# Mutating a minibinder against a PH domain-containing protein

The target was a PH domain-containing protein from Actinomycetes, possibly represented by a single domain.

Target sequence: MAKNGPVYDRREQYDQIVSGLLDGERVIAVYDAIGAGTGFIGITDLRVIIQDKSFIGKKVALVSVPYSKISSVAVVSNKSFGGSFFSTSSIAVTAGTHVHEIEFRGSDKAHHVHNVVLWHITR

Starting minibinder: ERTVIHSFARRTMRRLARIIREKYPDNPEAQELLRIVEENFRSQILPEEAVERLRRLGILEEAYNQ

Co-folded model of the target and the binder:
Amino acid sequence: MAKNGPVYDRREQYDQIVSGLLDGERVIAVYDAIGAGTGFIGITDLRVIIQDKSFIGKKVALVSVPYSKISSVAVVSNKSFGGSFFSTSSIAVTAGTHVHEIEFRGSDKAHHVHNVVLWHITR
Amino acid sequence: ERTVIHSFARRTMRRLARIIREKYPDNPEAQELLRIVEENFRSQILPEEAVERLRRLGILEEAYNQ
């Protein structure tokens, strides 16, 4: 099969991730989040990058979480009888004592993020 | 349908086991959890019930702080 490029939901979010990449860093995916607390998540070959949208002070930050700092990852999938349009999935990435929770439309995005993260944290 | 998976870095699994051995040697609930952690060293996936028990005892937070 031909090599696939990175997967992303929205070009603006992808461009924000790309603009901050380290030399030689490769993007694997950039997924749009649903809900209020997180805007999107990028996963690369070095780290997880999370847009954190706090209600306090209307702050928005891109948080970089290297795989070496990830202690655990949990995934929840809510598969709907109405198919993937109504299905959701979420992950919780724990780095130190801080938990980053990200919810996605569709059932597969959290599993993809989970599998990439797991591969990197089991090395 | 709801599916939940809890996966841990290898070092976190090792920290969980070490904390239980060193700080909870005479706690029966903790010792049962130690067996569960050890049974799942290879998979690095813990049952949700075990994760909740580790959290309730404060062992999970302690492992994250190391």
């Amino acid at each position: 099969m031909a090599k696939n490029g990175p997967v992303y939901d929205r070009r603006e979010q992808y461009d924000q991730i790309v603009s901050g990449l380290l030399d030689g860093e490769r993007v694997i995916a950039v997924y749009d989040a649903i809900g209020a607390g997180t805007g999107f998540i990028g996963i690369t070959d070095l780290r997880v990058i999370i847009q954190d949208k706090s209600f306090i002070g209307k702050k928005v930050a891109l948080v970089s979480v290297p795989y070496s700092k990830i202690s655990s990852v949990a995934v929840v999938s809510n598969k709907s009888f109405g198919g993937s349009f109504f299905s959701t999935s979420s992950i919780a990435v724990t780095a130190g004592t801080h938990v980053h929770e990200i919810e996605f439309r569709g059932s597969d995005k959290a599993h993809h993020v989970h599998n990439v993260v797991l591969w990197h944290i089991t090395r | 349908e709801r599916t939940v998976i809890h996966s841990f870095a290898r070092r976190t699994m090792r920290r969980l086991a070490r904390i239980i051995r060193e700080k909870y040697p005479d706690n029966p609930e903790a010792q049962e959890l130690l067996r569960i952690v050890e049974e799942n060293f290879r998979s690095q996936i813990l049952p949700e019930e075990a994760v909740e028990r580790l959290r309730r005892l404060g062992i999970l937070e302690e492992a994250y702080n190391q």

All structures and binding outcomes here were predicted by computation, and none was measured.

## Step 1: I5P

I5P was predicted to be very damaging, so the starting design remained the incumbent, the best design so far. Binder Ile5 lay in a strand, packing against target Val75 and forming a backbone hydrogen bond with it. Proline lacks a backbone amide hydrogen and fits strands poorly, which probably explains why the variant could not be placed reliably.

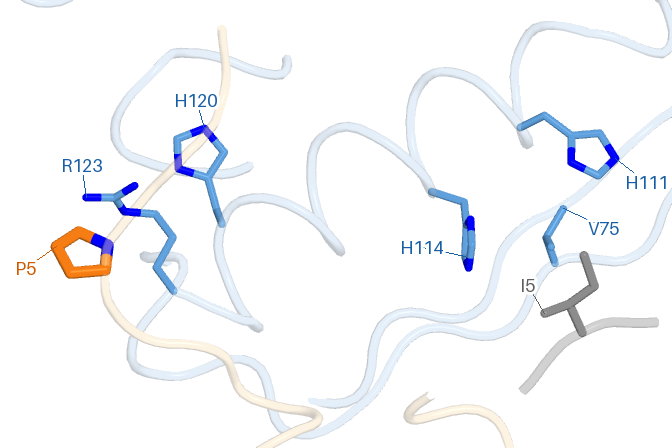
I5P laid onto the incumbent's pose, with the old side chain gray, the new one orange, and target residues including Val75, His111 and His114 blue. Dashes in these pictures mark polar contacts in a single prediction; the discussion ignores those that don't recur across predictions.

## Step 2: S7D and Q44E

Together, S7D and Q44E were expected to hurt badly and were dropped. Binder Ser7 had paired with the backbone of target Val73, hydrogen-bonded to His114 and touched Leu118, while binder loop residue Gln44 rested on target Thr122. No dependable pose emerged. Burying a negative charge is costly, and either mutation could have been responsible.

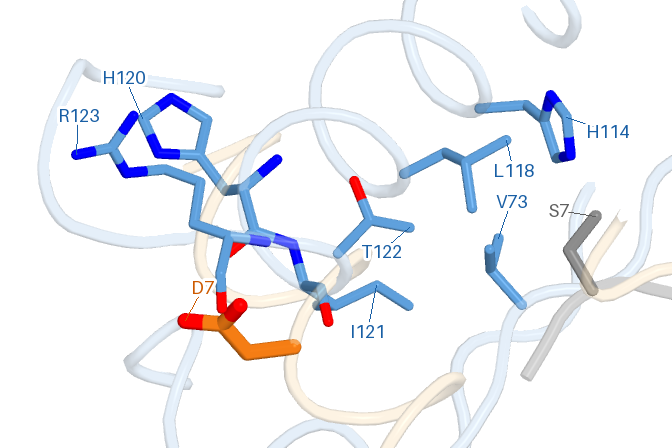
S7D laid onto the incumbent's pose, near target Val73, His114 and Leu118.

## Step 3: I5V and F8M

The pair I5V and F8M was predicted to be highly damaging and was not kept. In the binder strand, Ile5 had covered target Val75 and Phe8 had leaned on target Ser72. Valine is shorter than isoleucine, and methionine swaps a flat ring for a flexible chain. Either might have weakened the packing, but the pose was too uncertain to tell.

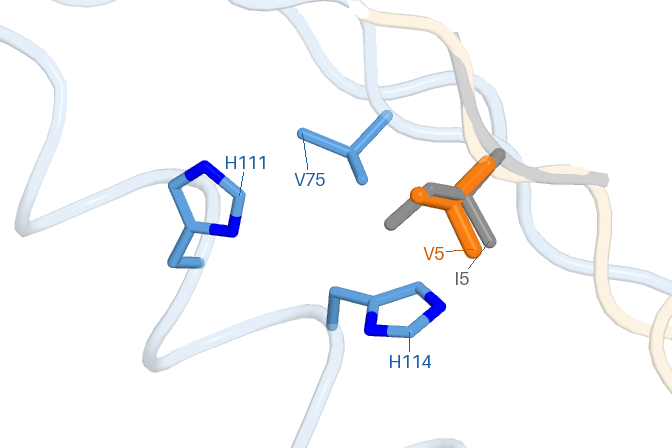
I5V beside target Val75, His111 and His114.

## Step 4: E1Y and H6W

E1Y with H6W was predicted to be tolerated, making about no difference, and the incumbent stayed. Binder Tyr1 kept Glu1's backbone hydrogen bond to target Lys79 and added packing on Lys79 and Phe81. Binder Trp6 lay on target Ala74, as histidine had. There seemed to be room for both large rings, but the extra contact brought no net gain.

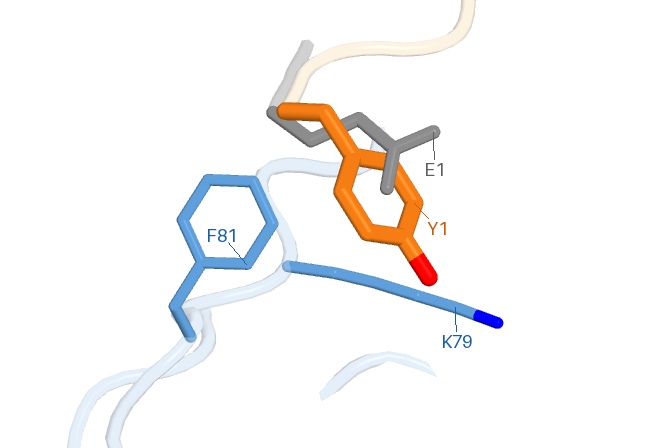
E1Y beside target Lys79 and Phe81.

## Step 5: A9I

A9I was expected to hurt severely and was discarded. Binder Ala9, in the loop just after the strand, had made a backbone hydrogen bond to target Ser71 and nestled against Ser71 and Ile121. The variant's placement was unresolved. Isoleucine branches right next to the backbone, and that shape may have crowded this corner.

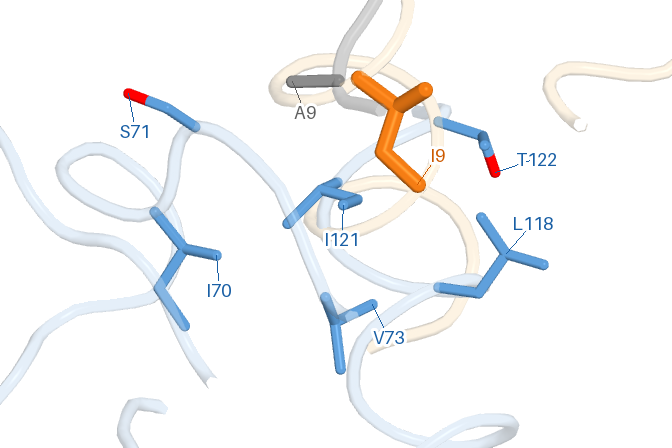
A9I laid onto the incumbent's pose, near target Ile70, Ser71, Leu118 and Ile121.

## Step 6: R2E

For R2E the prediction was damaging, and arginine stayed. Binder Arg2, near the start of the strand, had lain against target Val76, whereas the glutamate variant had no trustworthy pose. The shorter side chain may have covered valine less well, or the reversed charge may have mattered.

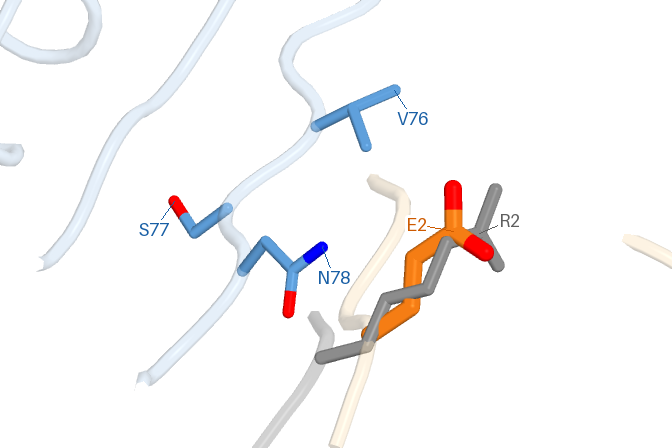
R2E beside target Val76, Ser77 and Asn78.

## Step 7: T3I and E52A

T3I and E52A were jointly predicted to be advantageous, and both entered the incumbent. Binder Thr3 had paired with the backbone of target Ser77, but Ile3 only grazed Val75 and Val76. Binder Ile5 gained packing on target His114, while binder Val4 lost its contact with target Val76. Position 52, in the binder's third helix, had no lasting target contact in either form.

Isoleucine suits strands and alanine suits helices, so either might have steadied the binder. The mixed contact changes did not account for the gain.

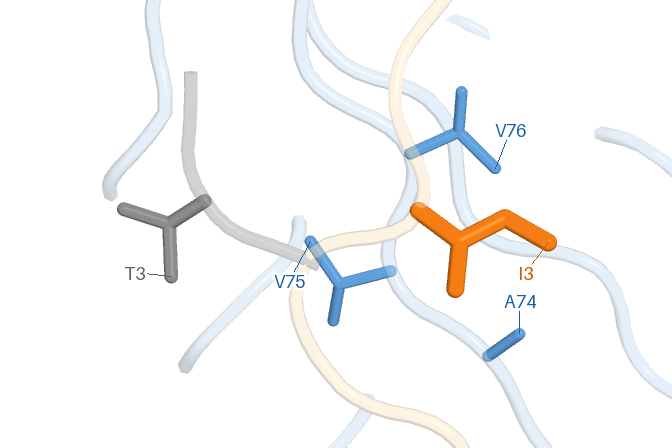
T3I, with the old binder laid onto the new pose, near target Ala74, Val75 and Val76.

## Step 8: E1D and S7N

Combining E1D with S7N was expected to hurt greatly, and neither was retained. In this incumbent, binder Glu1 only brushed target Ser77 and Asn78, while binder Ser7 still sat against target Val73, His114 and Leu118. The variant could not be positioned with confidence. Crowding by the larger asparagine was a plausible cause, though the shorter acid at position 1 could also have contributed.

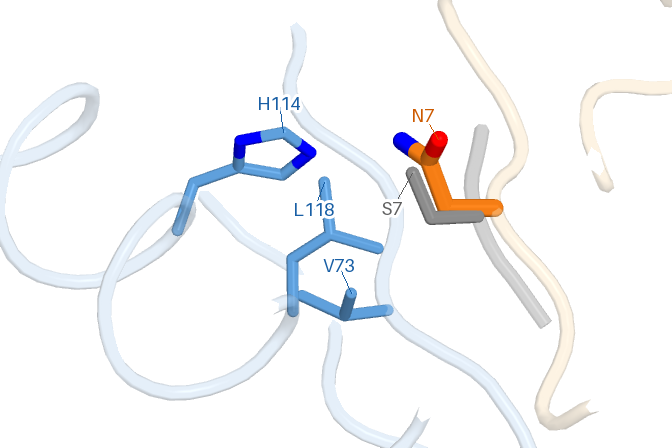
S7N beside target Val73, His114 and Leu118.

## Step 9: S7A

S7A was expected to help and became part of the incumbent. Binder Ala7 kept the backbone bond to target Val73 but gave up serine's hydrogen bond to His114 and its packing on His114 and Leu118. Meanwhile, binder Val4 regained target Val76, and binder Ile5 gained packing on target Val75 and a hydrogen bond from its backbone to His114.

Removing the hydroxyl apparently let the strand settle more favorably, with His114 finding another partner. A preference for a small side chain would also fit the earlier aspartate and asparagine results.

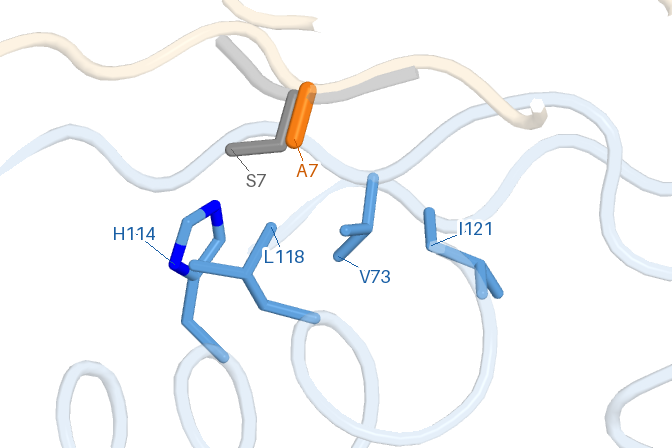
S7A beside target Val73, His114, Leu118 and Ile121.

## Step 10: H6L

H6L was predicted to be damaging, so histidine remained. Binder Leu6 still packed on target Ala74, but the neighboring Ile5 lost its backbone hydrogen bond to target His114. Since tryptophan had been accommodated here alongside E1Y, a flat ring may seat this stretch of strand better than a branched aliphatic chain.

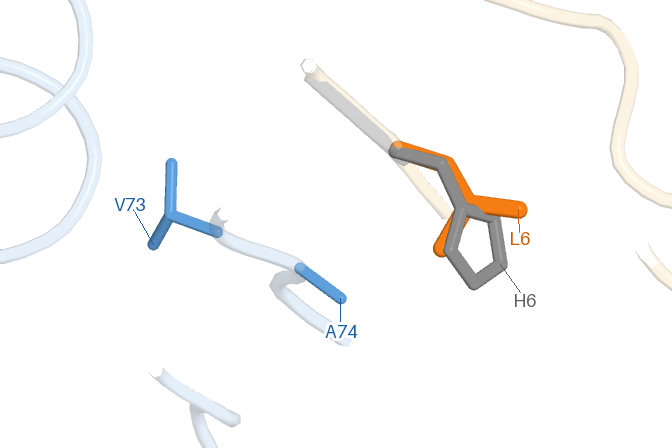
H6L beside target Val73 and Ala74.

## Step 11: I5W

I5W was set aside, as it was expected to hurt substantially. By now binder Ile5 both packed against and hydrogen-bonded to target Val75 and His114. With tryptophan, no credible pose was found. Its double ring was probably too bulky for a space that isoleucine fitted closely.

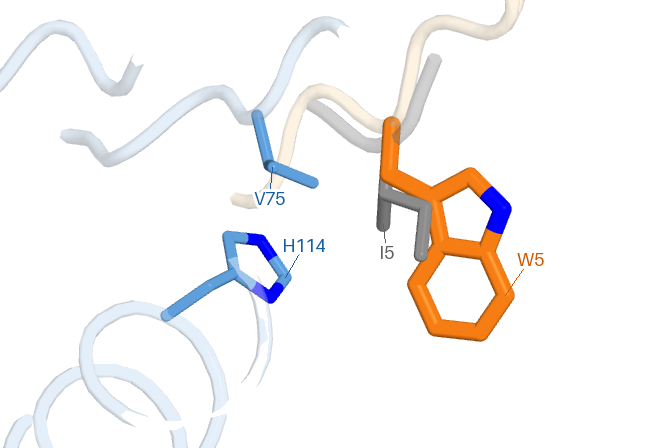
I5W beside target Val75 and His114.

## Step 12: I3E

The prediction for I3E was strongly damaging, and the incumbent stood. Binder Ile3 was now paired with the backbone of target Ser77, but the glutamate variant lacked a reliable pose. Threonine and isoleucine both branch at the beta carbon and favor strands. Glutamate may have loosened the strand or brought an unwelcome charge to the interface.

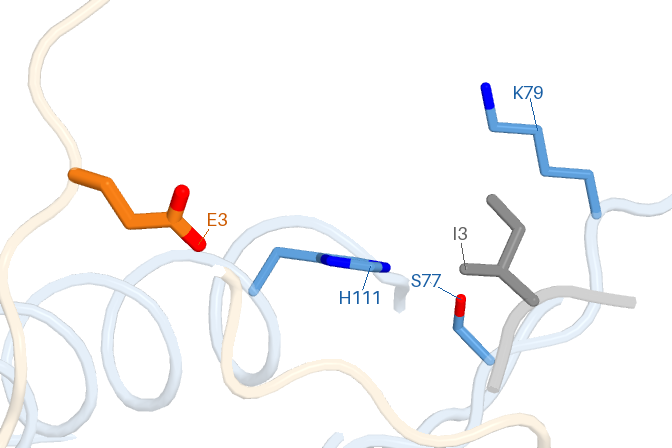
I3E laid onto the incumbent's pose, near target Ser77, Lys79 and His111.

## Step 13: E1Q

E1Q was predicted to be very damaging and was not adopted. Binder Gln1 preserved the backbone bond that Glu1 made with target Lys79 in this incumbent, yet binder Ile5 lost its hydrogen bond to target His114. Lost attraction to the lysine was conceivable, but no salt bridge had been seen, and neutral tyrosine had been tolerated in an earlier pair. The size of the effect remained unexplained.

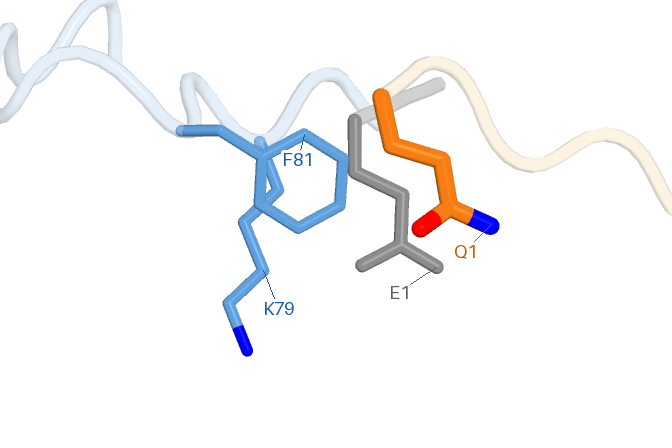
E1Q beside target Lys79 and Phe81.

## Step 14: V4L

V4L was expected to hurt heavily, and valine was kept. Binder Val4 had rested on target Val76, while the leucine variant's position was left in doubt. Leucine is similarly hydrophobic but longer and less inclined to form strands, so shape probably mattered more than hydrophobicity.

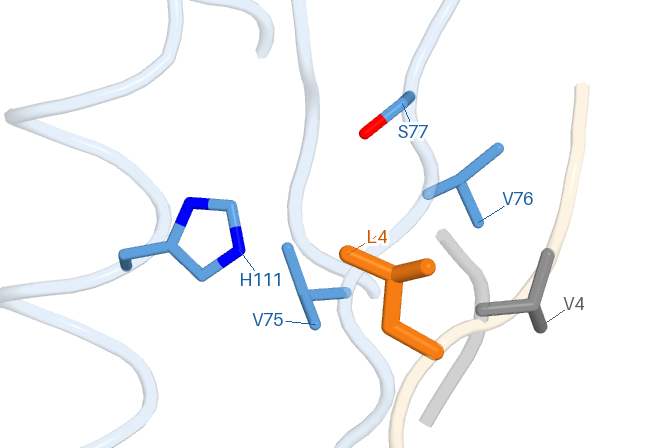
V4L beside target Val75, Val76, Ser77 and His111.

## Step 15: A9Q

A9Q was predicted to be advantageous and was carried forward. Binder Gln9 retained alanine's backbone bond and packing with target Ser71. It also packed on Ile121, which alanine no longer did in this incumbent, and hydrogen-bonded to the backbones of Tyr67 and Ile70. Binder Arg11 lost its own bond to target Ile70.

Size alone therefore seemed not to have been isoleucine's problem here. Glutamine is slim near the backbone and ends in an amide, which probably let it pass through the corner and reach polar partners.

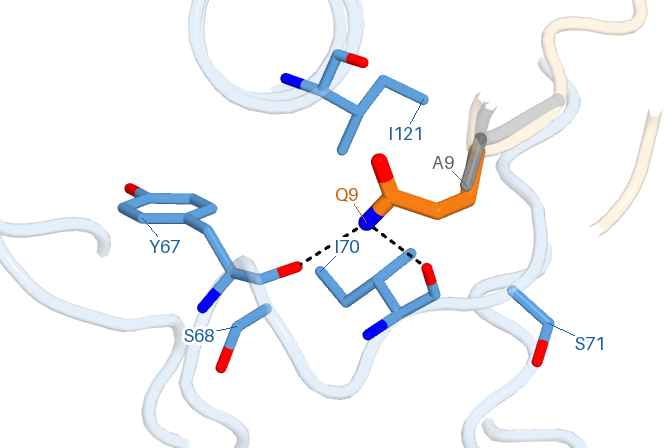
A9Q beside target Tyr67, Ser68, Ile70, Ser71 and Ile121.

## Step 16: T12E

With T12E the predicted effect was severely damaging, leaving the incumbent unchanged. Binder Thr12, in the first helix, had hydrogen-bonded to the backbone of target Ser71. No convincing pose was obtained with glutamate. Its longer, charged side chain cannot normally donate a hydrogen bond and was probably a poor substitute for the short hydroxyl.

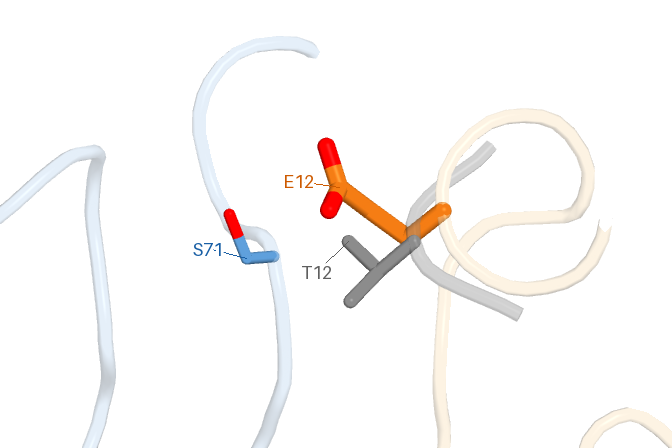
T12E beside target Ser71.

## Step 17: I3L and R10G

I3L together with R10G was expected to hurt considerably, and both were dropped. Binder Leu3 reproduced Ile3's current contacts, pairing with target Ser77 and packing on His111. In the first helix, binder Arg10 had hydrogen-bonded to the backbone of target Thr122, whereas Gly10 scarcely reached Ile121. That lost bond and glycine's tendency to loosen helices made R10G the likelier cause, although neither mutation was tested alone.

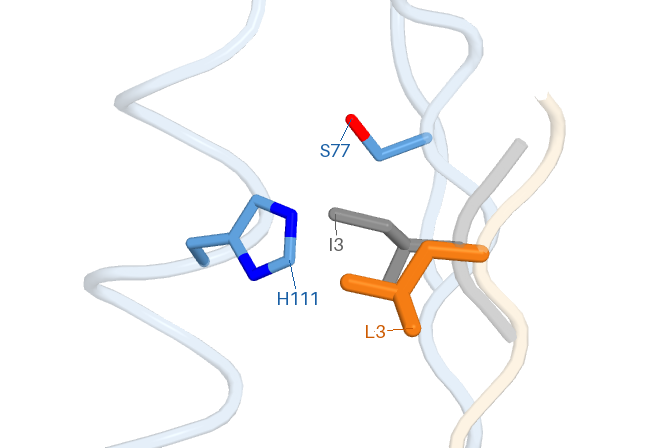
I3L beside target Ser77 and His111.

## Step 18: R11F and N65A

The pair R11F and N65A was expected to help, and it joined the incumbent. In the first helix, binder Phe11 exchanged arginine's hydrogen bond to the backbone of target Ser68 for packing on Ser71. Position 65, in the fourth helix, only skimmed target Thr97 before and after. With Gln9 bonding to the nearby target backbone, a covering ring may have been more useful than arginine, but the gain could be credited only to the pair.

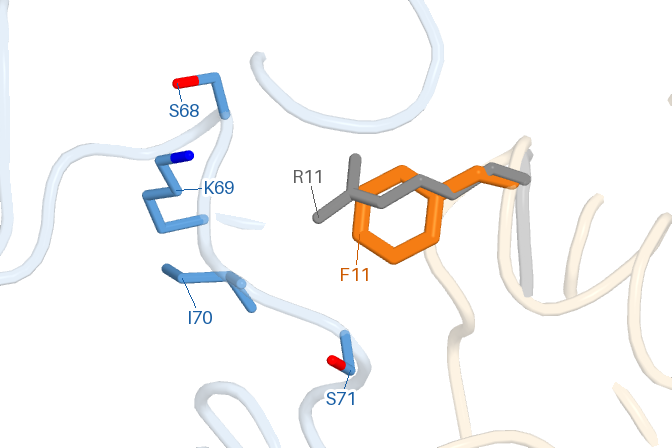
R11F beside target Ser68, Lys69, Ile70 and Ser71.

## The best design

The best design carried T3I, S7A, A9Q, R11F, E52A and N65A. It was predicted to bind far better than the start, with a confidently modelled interface.

Final sequence: ERIVIHAFQRFTMRRLARIIREKYPDNPEAQELLRIVEENFRSQILPEEAVARLRRLGILEEAYAQ

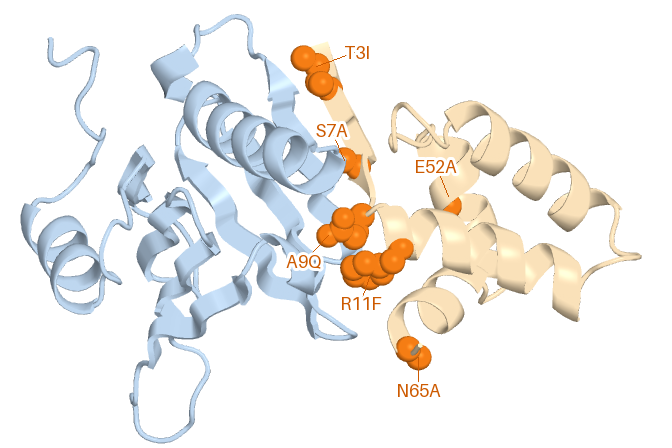
The final complex, with the target pale blue, the binder pale orange and the side chains that differ from the start as orange spheres.

## What this target wants from a binder

The predictions favored a binder strand paired along the target's strand, with binder positions 1, 3, 5, 7 and 9 bonding to the backbones of target Lys79, Ser77, Val75, Val73 and Ser71, respectively. Shape appeared crucial along it: valine at 4, isoleucine at 5 against target Val75 and His114, and a small alanine at 7. They also favored glutamate over glutamine at 1, arginine at 2, a ring at 6 and, less certainly, isoleucine at 3.

Beyond the strand, they favored short-range polar contacts with the target's backbone, from binder Gln9 to Tyr67 and Ile70, Thr12 to Ser71 and probably Arg10 to Thr122. Binder Phe8, Phe11 and Tyr64 supplied aromatic packing around target Ser71 and Ser72, and binder Gln44 met target Ile121 and Thr122, though their individual worth was not isolated.

The predictions argued against proline or tryptophan at binder position 5, leucine at 4 or 6, isoleucine at 9, and glutamate at 2, 3 or 12. Larger polar residues at 7 and glycine at 10 also looked best avoided, on the weaker evidence of paired mutations.